Designing a nanobody against a bacterial DUF1499 protein

The target is a bacterial DUF1499 domain-containing protein, possibly just one domain of it.

Target sequence: MKRMTPEEASTYLGIQHDGGLSPCPEMPNAVCSYFPKDQRHFLEPISFEGTEDSAKERLKAIAASLSGTSLVSEDGPYLHFEFQTFFFKAIDDVEFLIDEEKQMIHFRSASREGYWDMGKNSRRMKKIKDLFQSIQV

Starting nanobody: QVQLQESGGGLVQAGGSLRLSCAASAALANSNSLGWYRQAPGKERAAAAAASRGGGTIAADSVKGRFTISRDNAKNTVYLQMNSLKPEDTAVYYCAAESPDDDGYGYWGQGTQVTVSS

Predicted complex (target, then binder):
Amino acid sequence: MKRMTPEEASTYLGIQHDGGLSPCPEMPNAVCSYFPKDQRHFLEPISFEGTEDSAKERLKAIAASLSGTSLVSEDGPYLHFEFQTFFFKAIDDVEFLIDEEKQMIHFRSASREGYWDMGKNSRRMKKIKDLFQSIQV
Amino acid sequence: QVQLQESGGGLVQAGGSLRLSCAASAALANSNSLGWYRQAPGKERAAAAAASRGGGTIAADSVKGRFTISRDNAKNTVYLQMNSLKPEDTAVYYCAAESPDDDGYGYWGQGTQVTVSS
């Protein structure tokens, strides 16, 4: 299985020209919500109620409660965090794109290097989704 | 309660072998990664090897081909077989576990000394 270099991985970050997030890499080291036909990597987006700003602040608070996180950039509805893995401190890029009109948060969580993340990106995103949805009724 | 109990450290001559064991308590039964860090004199603690519950393993380049990690999920125990030991492998070896809560935190054992004499 071909590994992506850090430079190749970085070209997928950010809001793309079509207004959405990039697809996941082919390797089993990512999850994404923007491409439901990619069943190996797909997870449902996070539903929310409220404004773009309130969703962003809640995501920032959740990320701050988790170990090894850093906010890298924020641009309108877009957030980019870096998460470090526990053992080898590899970087996973975690992106959120908030759609206030549809009340959905799209995401992409992908390892910067390697070909298999041992399920880490999936478990992390499920944890974030659970925290986002379980506290605020 | 969270516990990680290492065993198997000691003094060995260069070229020799040691096998480290680490028993993780029941509170860590659902941890997705168990493994080993080491801290050599004057150096920062760094990961040596890790094993997932699903059977995947990863090791630092400096020990690939010499160290083999294995994991017995039924016993919640991880093993590090260290062969062809070099004086540079002298370090305190810490068993470590990723939190089962998927929050990025982790736990370390007290460490076991491995000393490789020339």
């Amino acid at each position: 299985m071909k590994r992506m270099t850090p430079e190749e991985a970085s070209t997928y970050l950010g809001i793309q020209h079509d207004g959405g997030l990039s697809p996941c890499p082919e390797m089993p080291n990512a999850v994404c919500s923007y491409f439901p036909k990619d069943q190996r990597h797909f997870l449902e987006p996070i539903s929310f109620e409220g404004t773009e700003d309130s969703a962003k602040e809640r995501l920032k608070a959740i990320a701050a409660s988790l170990s090894g996180t850093s906010l890298v950039s924020e641009d309108g509805p877009y957030l980019h965090f870096e998460f470090q893995t526990f053992f080898f401190k590899a970087i996973d890029d975690v992106e959120f794109l908030i759609d206030e009109e549809k009340q959905m948060i799209h995401f992409r969580s992908a390892s910067r290097e390697g070909y298999w993340d041992m399920g880490k990106n999936s478990r992390r995103m499920k944890k974030i989704k659970d925290l986002f949805q379980s506290i605020q009724v | 309660q969270v516990q990680l109990q290492e065993s198997g450290g000691g003094l060995v001559q260069a070229g020799g072998s040691l096998r480290l064991s680490c028993a993780a308590s029941a509170a860590l039964a659902n941890s997705n990664s168990l493994g080993w860090y080491r801290q050599a004199p004057g150096k920062e603690r760094a990961a040596a090897a890790a094993a997932s519950r699903g059977g995947g393993t990863i090791a630092a380049d400096s020990v690939k081909g010499r160290f083999t990690i294995s994991r017995d999920n039924a016993k919640n125990t991880v093993y590090l077989q260290m062969n062809s030991l070099k004086p540079e492998d002298t370090a305190v070896y810490y068993c470590a576990a990723e939190s089962p809560d998927d929050d990025g935190y982790g736990y370390w054992g007290q460490g076991t000394q491995v000393t490789v004499s020339s």

The target's site includes loops carrying Leu66 to Gly68, Phe86 to Phe88, Trp116 and Met118, a strand from Phe83 to Thr85, and a helical face with Lys120, Arg123, Arg124, Lys127 and Leu131. Numbering is sequential along each chain, without an antibody scheme.

All structures and changes in binding here are predicted rather than measured. Swaps are always in the nanobody, and each design is compared with the reference, the best so far.

1. D103E is expected to reduce affinity. In CDR3, Asp103 makes a backbone hydrogen bond with the target's Ser67. The longer glutamate keeps it, packs against Leu66 and forms a salt bridge with Lys127. These apparent gains don't explain the decline.

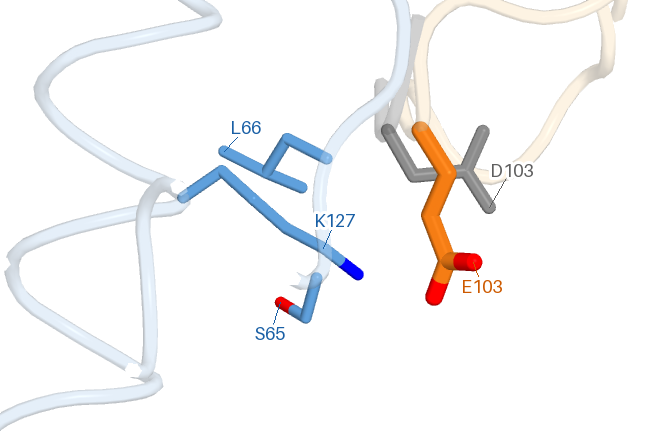
D103E near the target's Ser65, Leu66 and Lys127, with the old side chain gray, the new one orange and target residues blue. Only one of the repeated predictions is pictured each time, with dashes for its possible hydrogen bonds; only those that persist from model to model count as bonds in the text.

2. With S33D, G56D and E98Y, the modelled interaction gets much weaker. No reliable pose emerges. In the reference, Ser33 of CDR1 lies against the target's Phe87, Gly56 of CDR2 grazes Trp116 and Met118, and Glu98 of CDR3 contacts Phe86 and Lys120. Placing charges beside greasy residues while removing the Lys120 salt bridge could be costly.

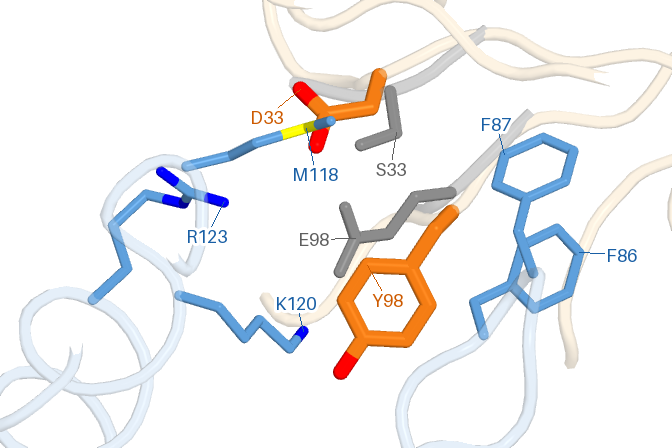
E98Y and S33D overlaid on the reference pose, with the target's Phe86, Phe87, Met118, Lys120 and Arg123.

3. D101E is inferior by the score. This CDR3 residue trades its backbone hydrogen bond to the target's Lys127 for a salt bridge. An exposed ion pair competes with water, so it may not repay the lost bond.

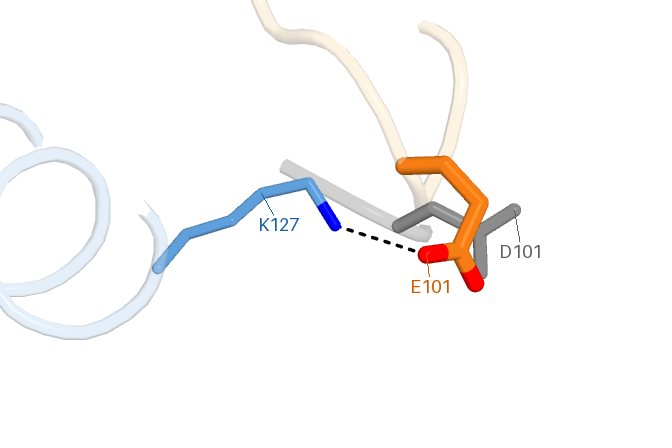
D101E beside the target's Lys127.

4. Together, N32D, D102M and Y105T are predicted to diminish binding. Asp32 in CDR1 gains salt bridges with the target's Lys120 and Arg123. In CDR3, Met102 still packs on Arg123 and adds a backbone bond to Ser67, but cannot keep the aspartate's salt bridge. Thr105 gives up the tyrosine's packing on Leu66 and Ser67, and the nanobody's Ala96 leaves Phe86. The losses may outweigh the gains.

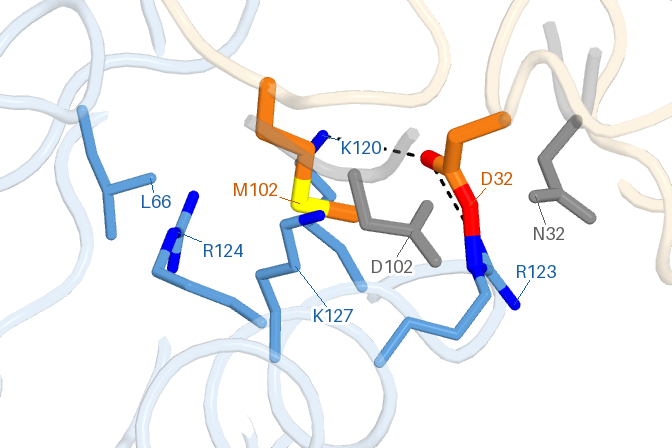
D102M and N32D with the target's Leu66, Lys120, Arg123, Arg124 and Lys127.

5. G35Y, A97T and E98L are expected to hurt badly. The complex cannot be placed with confidence. Gly35 in CDR1 only brushes the target's Phe87, and Ala97 in CDR3 brushes Phe86 and Phe87. Larger residues might crowd those rings, and leucine cannot replace Glu98's salt bridge.

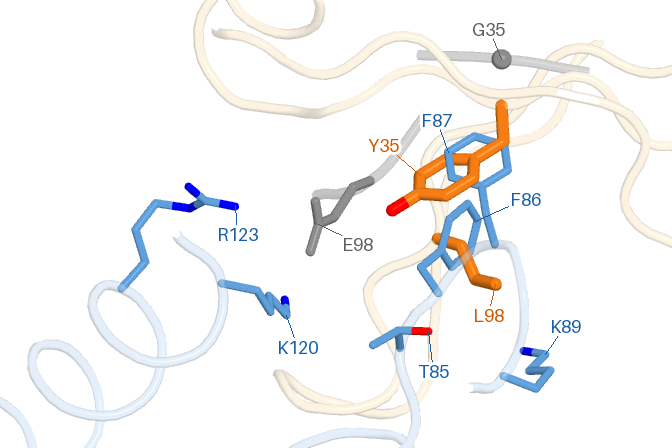
E98L and G35Y overlaid on the reference pose, near the target's Phe86, Phe87, Lys120 and Arg123.

6. The combination L34Y, E98Y and D101Y is far inferior by the score. Its pose is uncertain too. Leu34 in CDR1 scarcely meets the target's Phe87, while the other swaps remove acids near Lys120 and Lys127. Every design replacing Glu98 so far has fared badly, but none changes it alone.

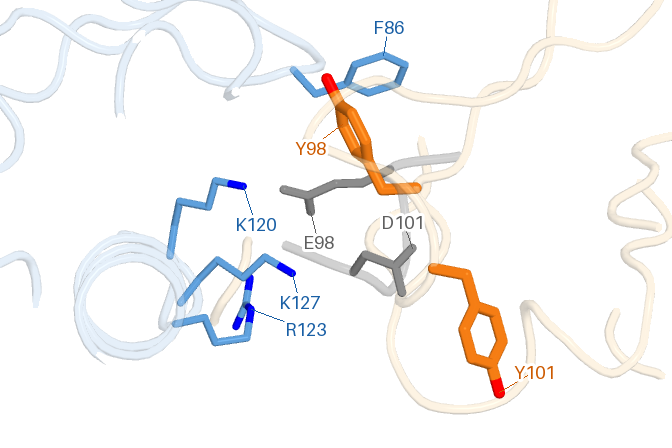
E98Y and D101Y overlaid on the reference pose, with the target's Phe86, Lys120, Arg123 and Lys127.

7. I58S is expected to enhance affinity. Ile58 in CDR2 packs on the target's Phe88 and Met118, and serine keeps only Phe88. Elsewhere, the nanobody's Tyr105 gains a hydrogen bond to the backbone of the target's Ser65, so the smaller residue may let the binder settle differently. This becomes the reference.

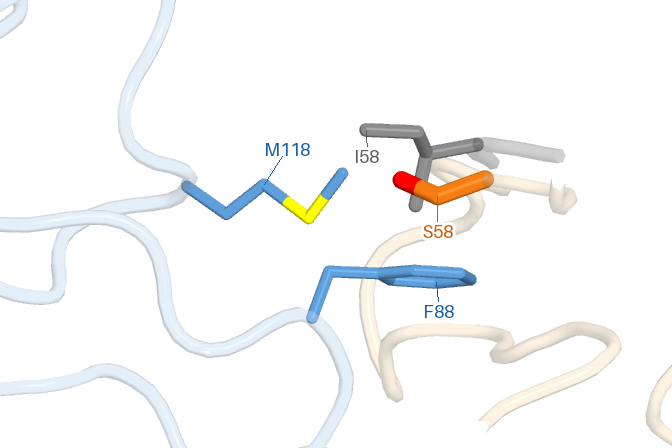
I58S beside the target's Phe88 and Met118.

8. With G56Y, D101W and G104T, the modelled interaction gets weaker. Tyr56 packs on the target's Trp116 and Met118. Thr104 in CDR3, unlike the glycine, hydrogen bonds to the Ser67 and Gly68 backbone and packs on Gly68, Phe83 and Gln84. However, Trp101 hardly reaches Lys127, Glu98 loses Phe86 and Lys120, and Asp102 moves from Arg123 to Leu66 and Ser67. CDR3 seems to rearrange at a net cost.

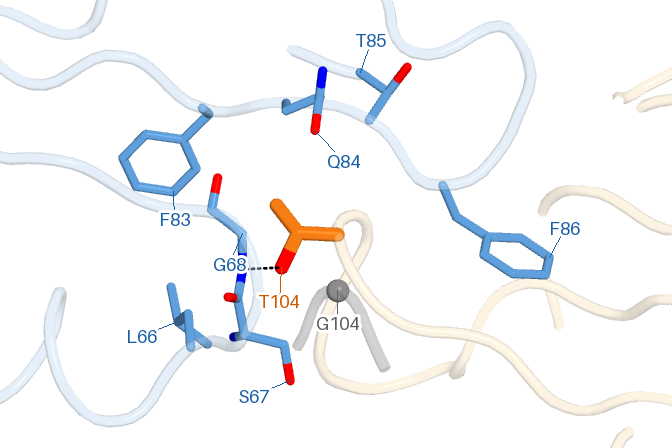
G104T among the target's Leu66 to Gly68 and Phe83 to Phe86.

9. S33L, G104T and Y105A are predicted to boost binding. Leu33 extends the serine's contact with the target's Phe87 to Phe88, a good hydrophobic match. Thr104 makes the same contacts as in design 8, while Ala105 surrenders the tyrosine's hold on Ser65 to Ser67. Glu98 again loses its partners, so its salt bridge looks dispensable here. Asp101 now forms a salt bridge with Lys127, and Asp103 sits by Phe86 and Arg124. Removing the tyrosine may make room for this arrangement, though no swap is isolated. All three carry forward.

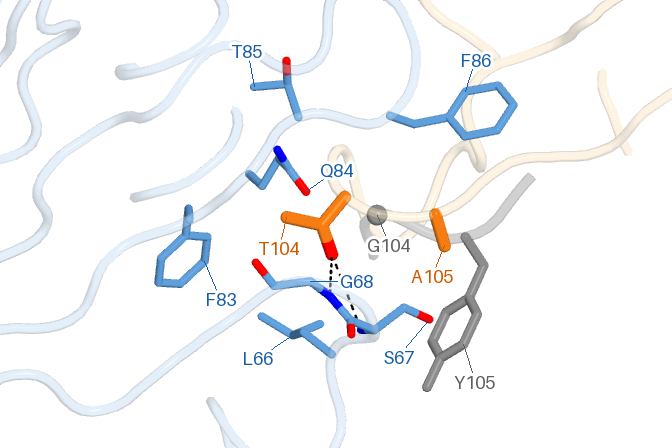
G104T and Y105A with the target's Leu66 to Gly68 and Phe83 to Phe86.

10. A50G, S52E and D103V are expected to reduce affinity sharply. In CDR2, Gly50 loses the alanine's packing on the target's Phe87 and Phe88, while Glu52 puts a charge against Met118. Val103 keeps the backbone bond to Phe86 and touches Lys120, but forfeits the Arg124 salt bridge. Both the aromatic patch and the basic helix seem less well served.

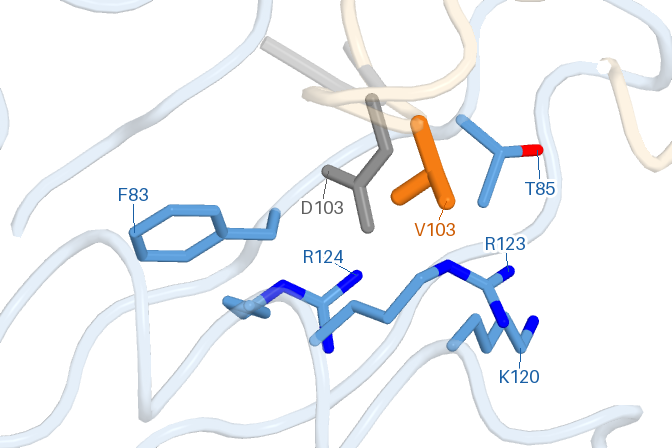
D103V near the target's Phe83, Thr85, Lys120, Arg123 and Arg124.

11. D102N is predicted to diminish binding greatly. Asparagine still packs on the target's Leu66 but loses the aspartate's hydrogen bond to the Ser67 backbone. The damage spreads: Asp101 loses its Lys127 salt bridge, Thr104 loses Gly68, and Asp103 approaches the target's like-charged Asp92. Despite the similar shapes, the carboxylate appears important for organizing CDR3.

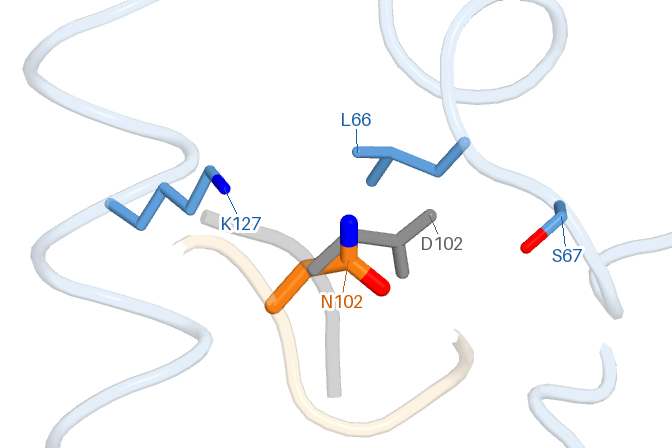
D102N with the target's Leu66, Ser67 and Lys127.

12. A105G is expected to hurt. Both residues only skim the target's Ser67 and Phe86, and Asp102 even gains a hydrogen bond to Ser67. The contacts offer no explanation, though glycine may make the loop too flexible.

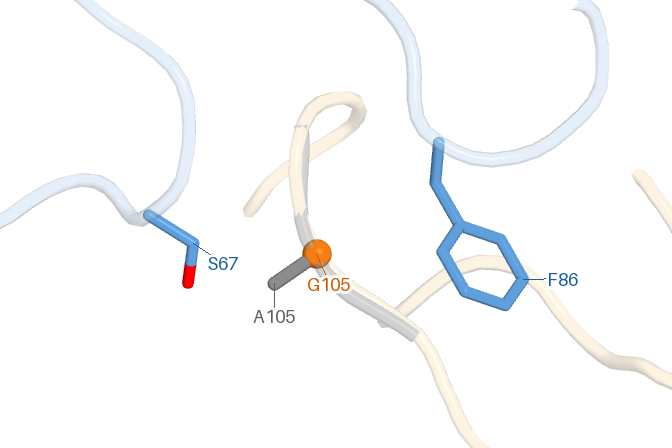
A105G beside the target's Ser67 and Phe86.

13. With G56Y, S99D and D101W, the modelled interaction gets stronger. Tyr56 covers the target's Trp116 and Met118, and Trp101 replaces the Lys127 salt bridge with packing, which suits lysine's long hydrocarbon stem. Position 99 in CDR3 has no lasting contact either way, and the nanobody's Ala47 and Ser58 let go of Phe87 and Phe88, respectively. Both aromatic swaps also appeared in design 8, so their surroundings probably matter. This is the new reference.

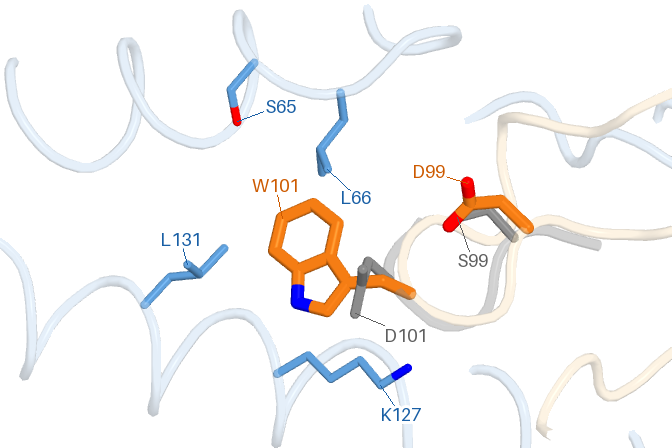
D101W and S99D with the target's Ser65, Leu66, Lys127 and Leu131.

14. L33F is inferior by the score. Leucine and phenylalanine both pack on the target's Phe87, Phe88 and Met118. With the partners unchanged, the larger, rigid ring may simply fit less comfortably.

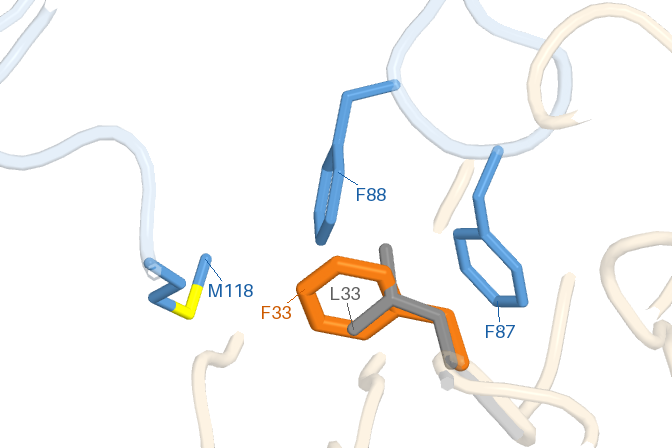
L33F against the target's Phe87, Phe88 and Met118.

15. L33I, G35D and T104Y are expected to hurt severely. No dependable pose is found. Isoleucine reshapes the contact with the target's Phe87, Phe88 and Met118, Asp35 brings charge near Phe87, and tyrosine is unlikely to reproduce Thr104's close bonds to Ser67 and Gly68. Any of these could be responsible.

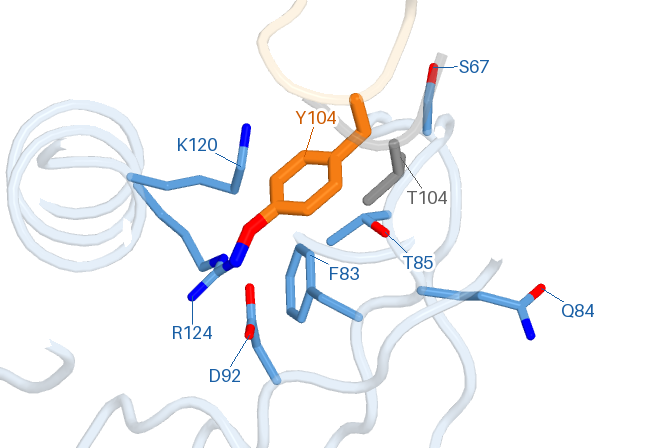
T104Y near the target's Ser67, Phe83, Gln84, Thr85, Asp92, Lys120 and Arg124.

16. L34M and D103E are expected to enhance affinity. Met34, like leucine, makes only glancing contact with the target's Phe87. Glu103 keeps the Phe86 backbone bond and Arg124 salt bridge, adds a bridge to Lys127, and packs on Lys120 and Arg124. Unlike in design 1, position 103 already faces Arg124, where extra reach plausibly pays, though Met34 may contribute. Both swaps are kept.

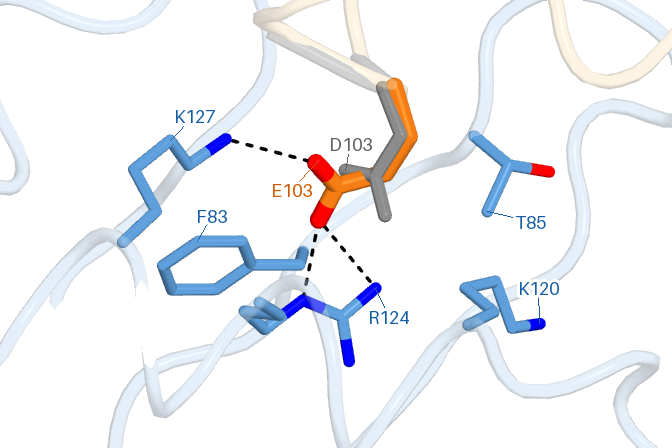
D103E among the target's Phe83, Thr85, Lys120, Arg124 and Lys127.

Design 16 is the best overall, with a confidently modelled interface and predicted binding far stronger than the start. It carries S33L, L34M, G56Y, I58S, S99D, D101W, D103E, G104T and Y105A.

Final sequence: QVQLQESGGGLVQAGGSLRLSCAASAALANSNLMGWYRQAPGKERAAAAAASRGGYTSAADSVKGRFTISRDNAKNTVYLQMNSLKPEDTAVYYCAAEDPWDETAGYWGQGTQVTVSS

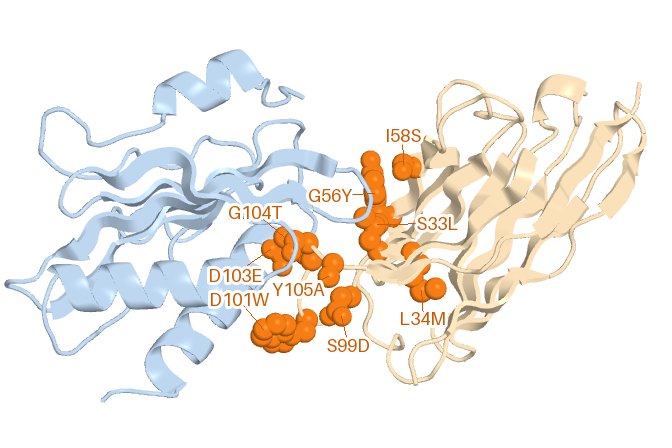
The final complex, with the target pale blue, the nanobody pale orange and side chains that differ from the start as orange spheres.

For this target, the predictions favor hydrophobic cover over Phe86 to Phe88, supplied by the nanobody's Leu33, Ala50, Ala96 and framework Tyr37 and Trp108. Tyr56 extends that cover to the target's Trp116 and Met118, with a small serine preferred at nanobody position 58.

In CDR3, they favor a set that works together: tryptophan at 101 against the target's Leu66, Lys127 and Leu131, aspartate at 102 and threonine at 104 bonding to the Ser67–Gly68 backbone, glutamate at 103 reaching Arg124 and Lys127, and alanine at 105.

They argue against asparagine at 102, glycine at 105 and phenylalanine at 33. Charge or bulk at 35 and replacement of Glu98 also look risky, though only tested in combinations. An added salt bridge alone is no assurance of better predicted binding.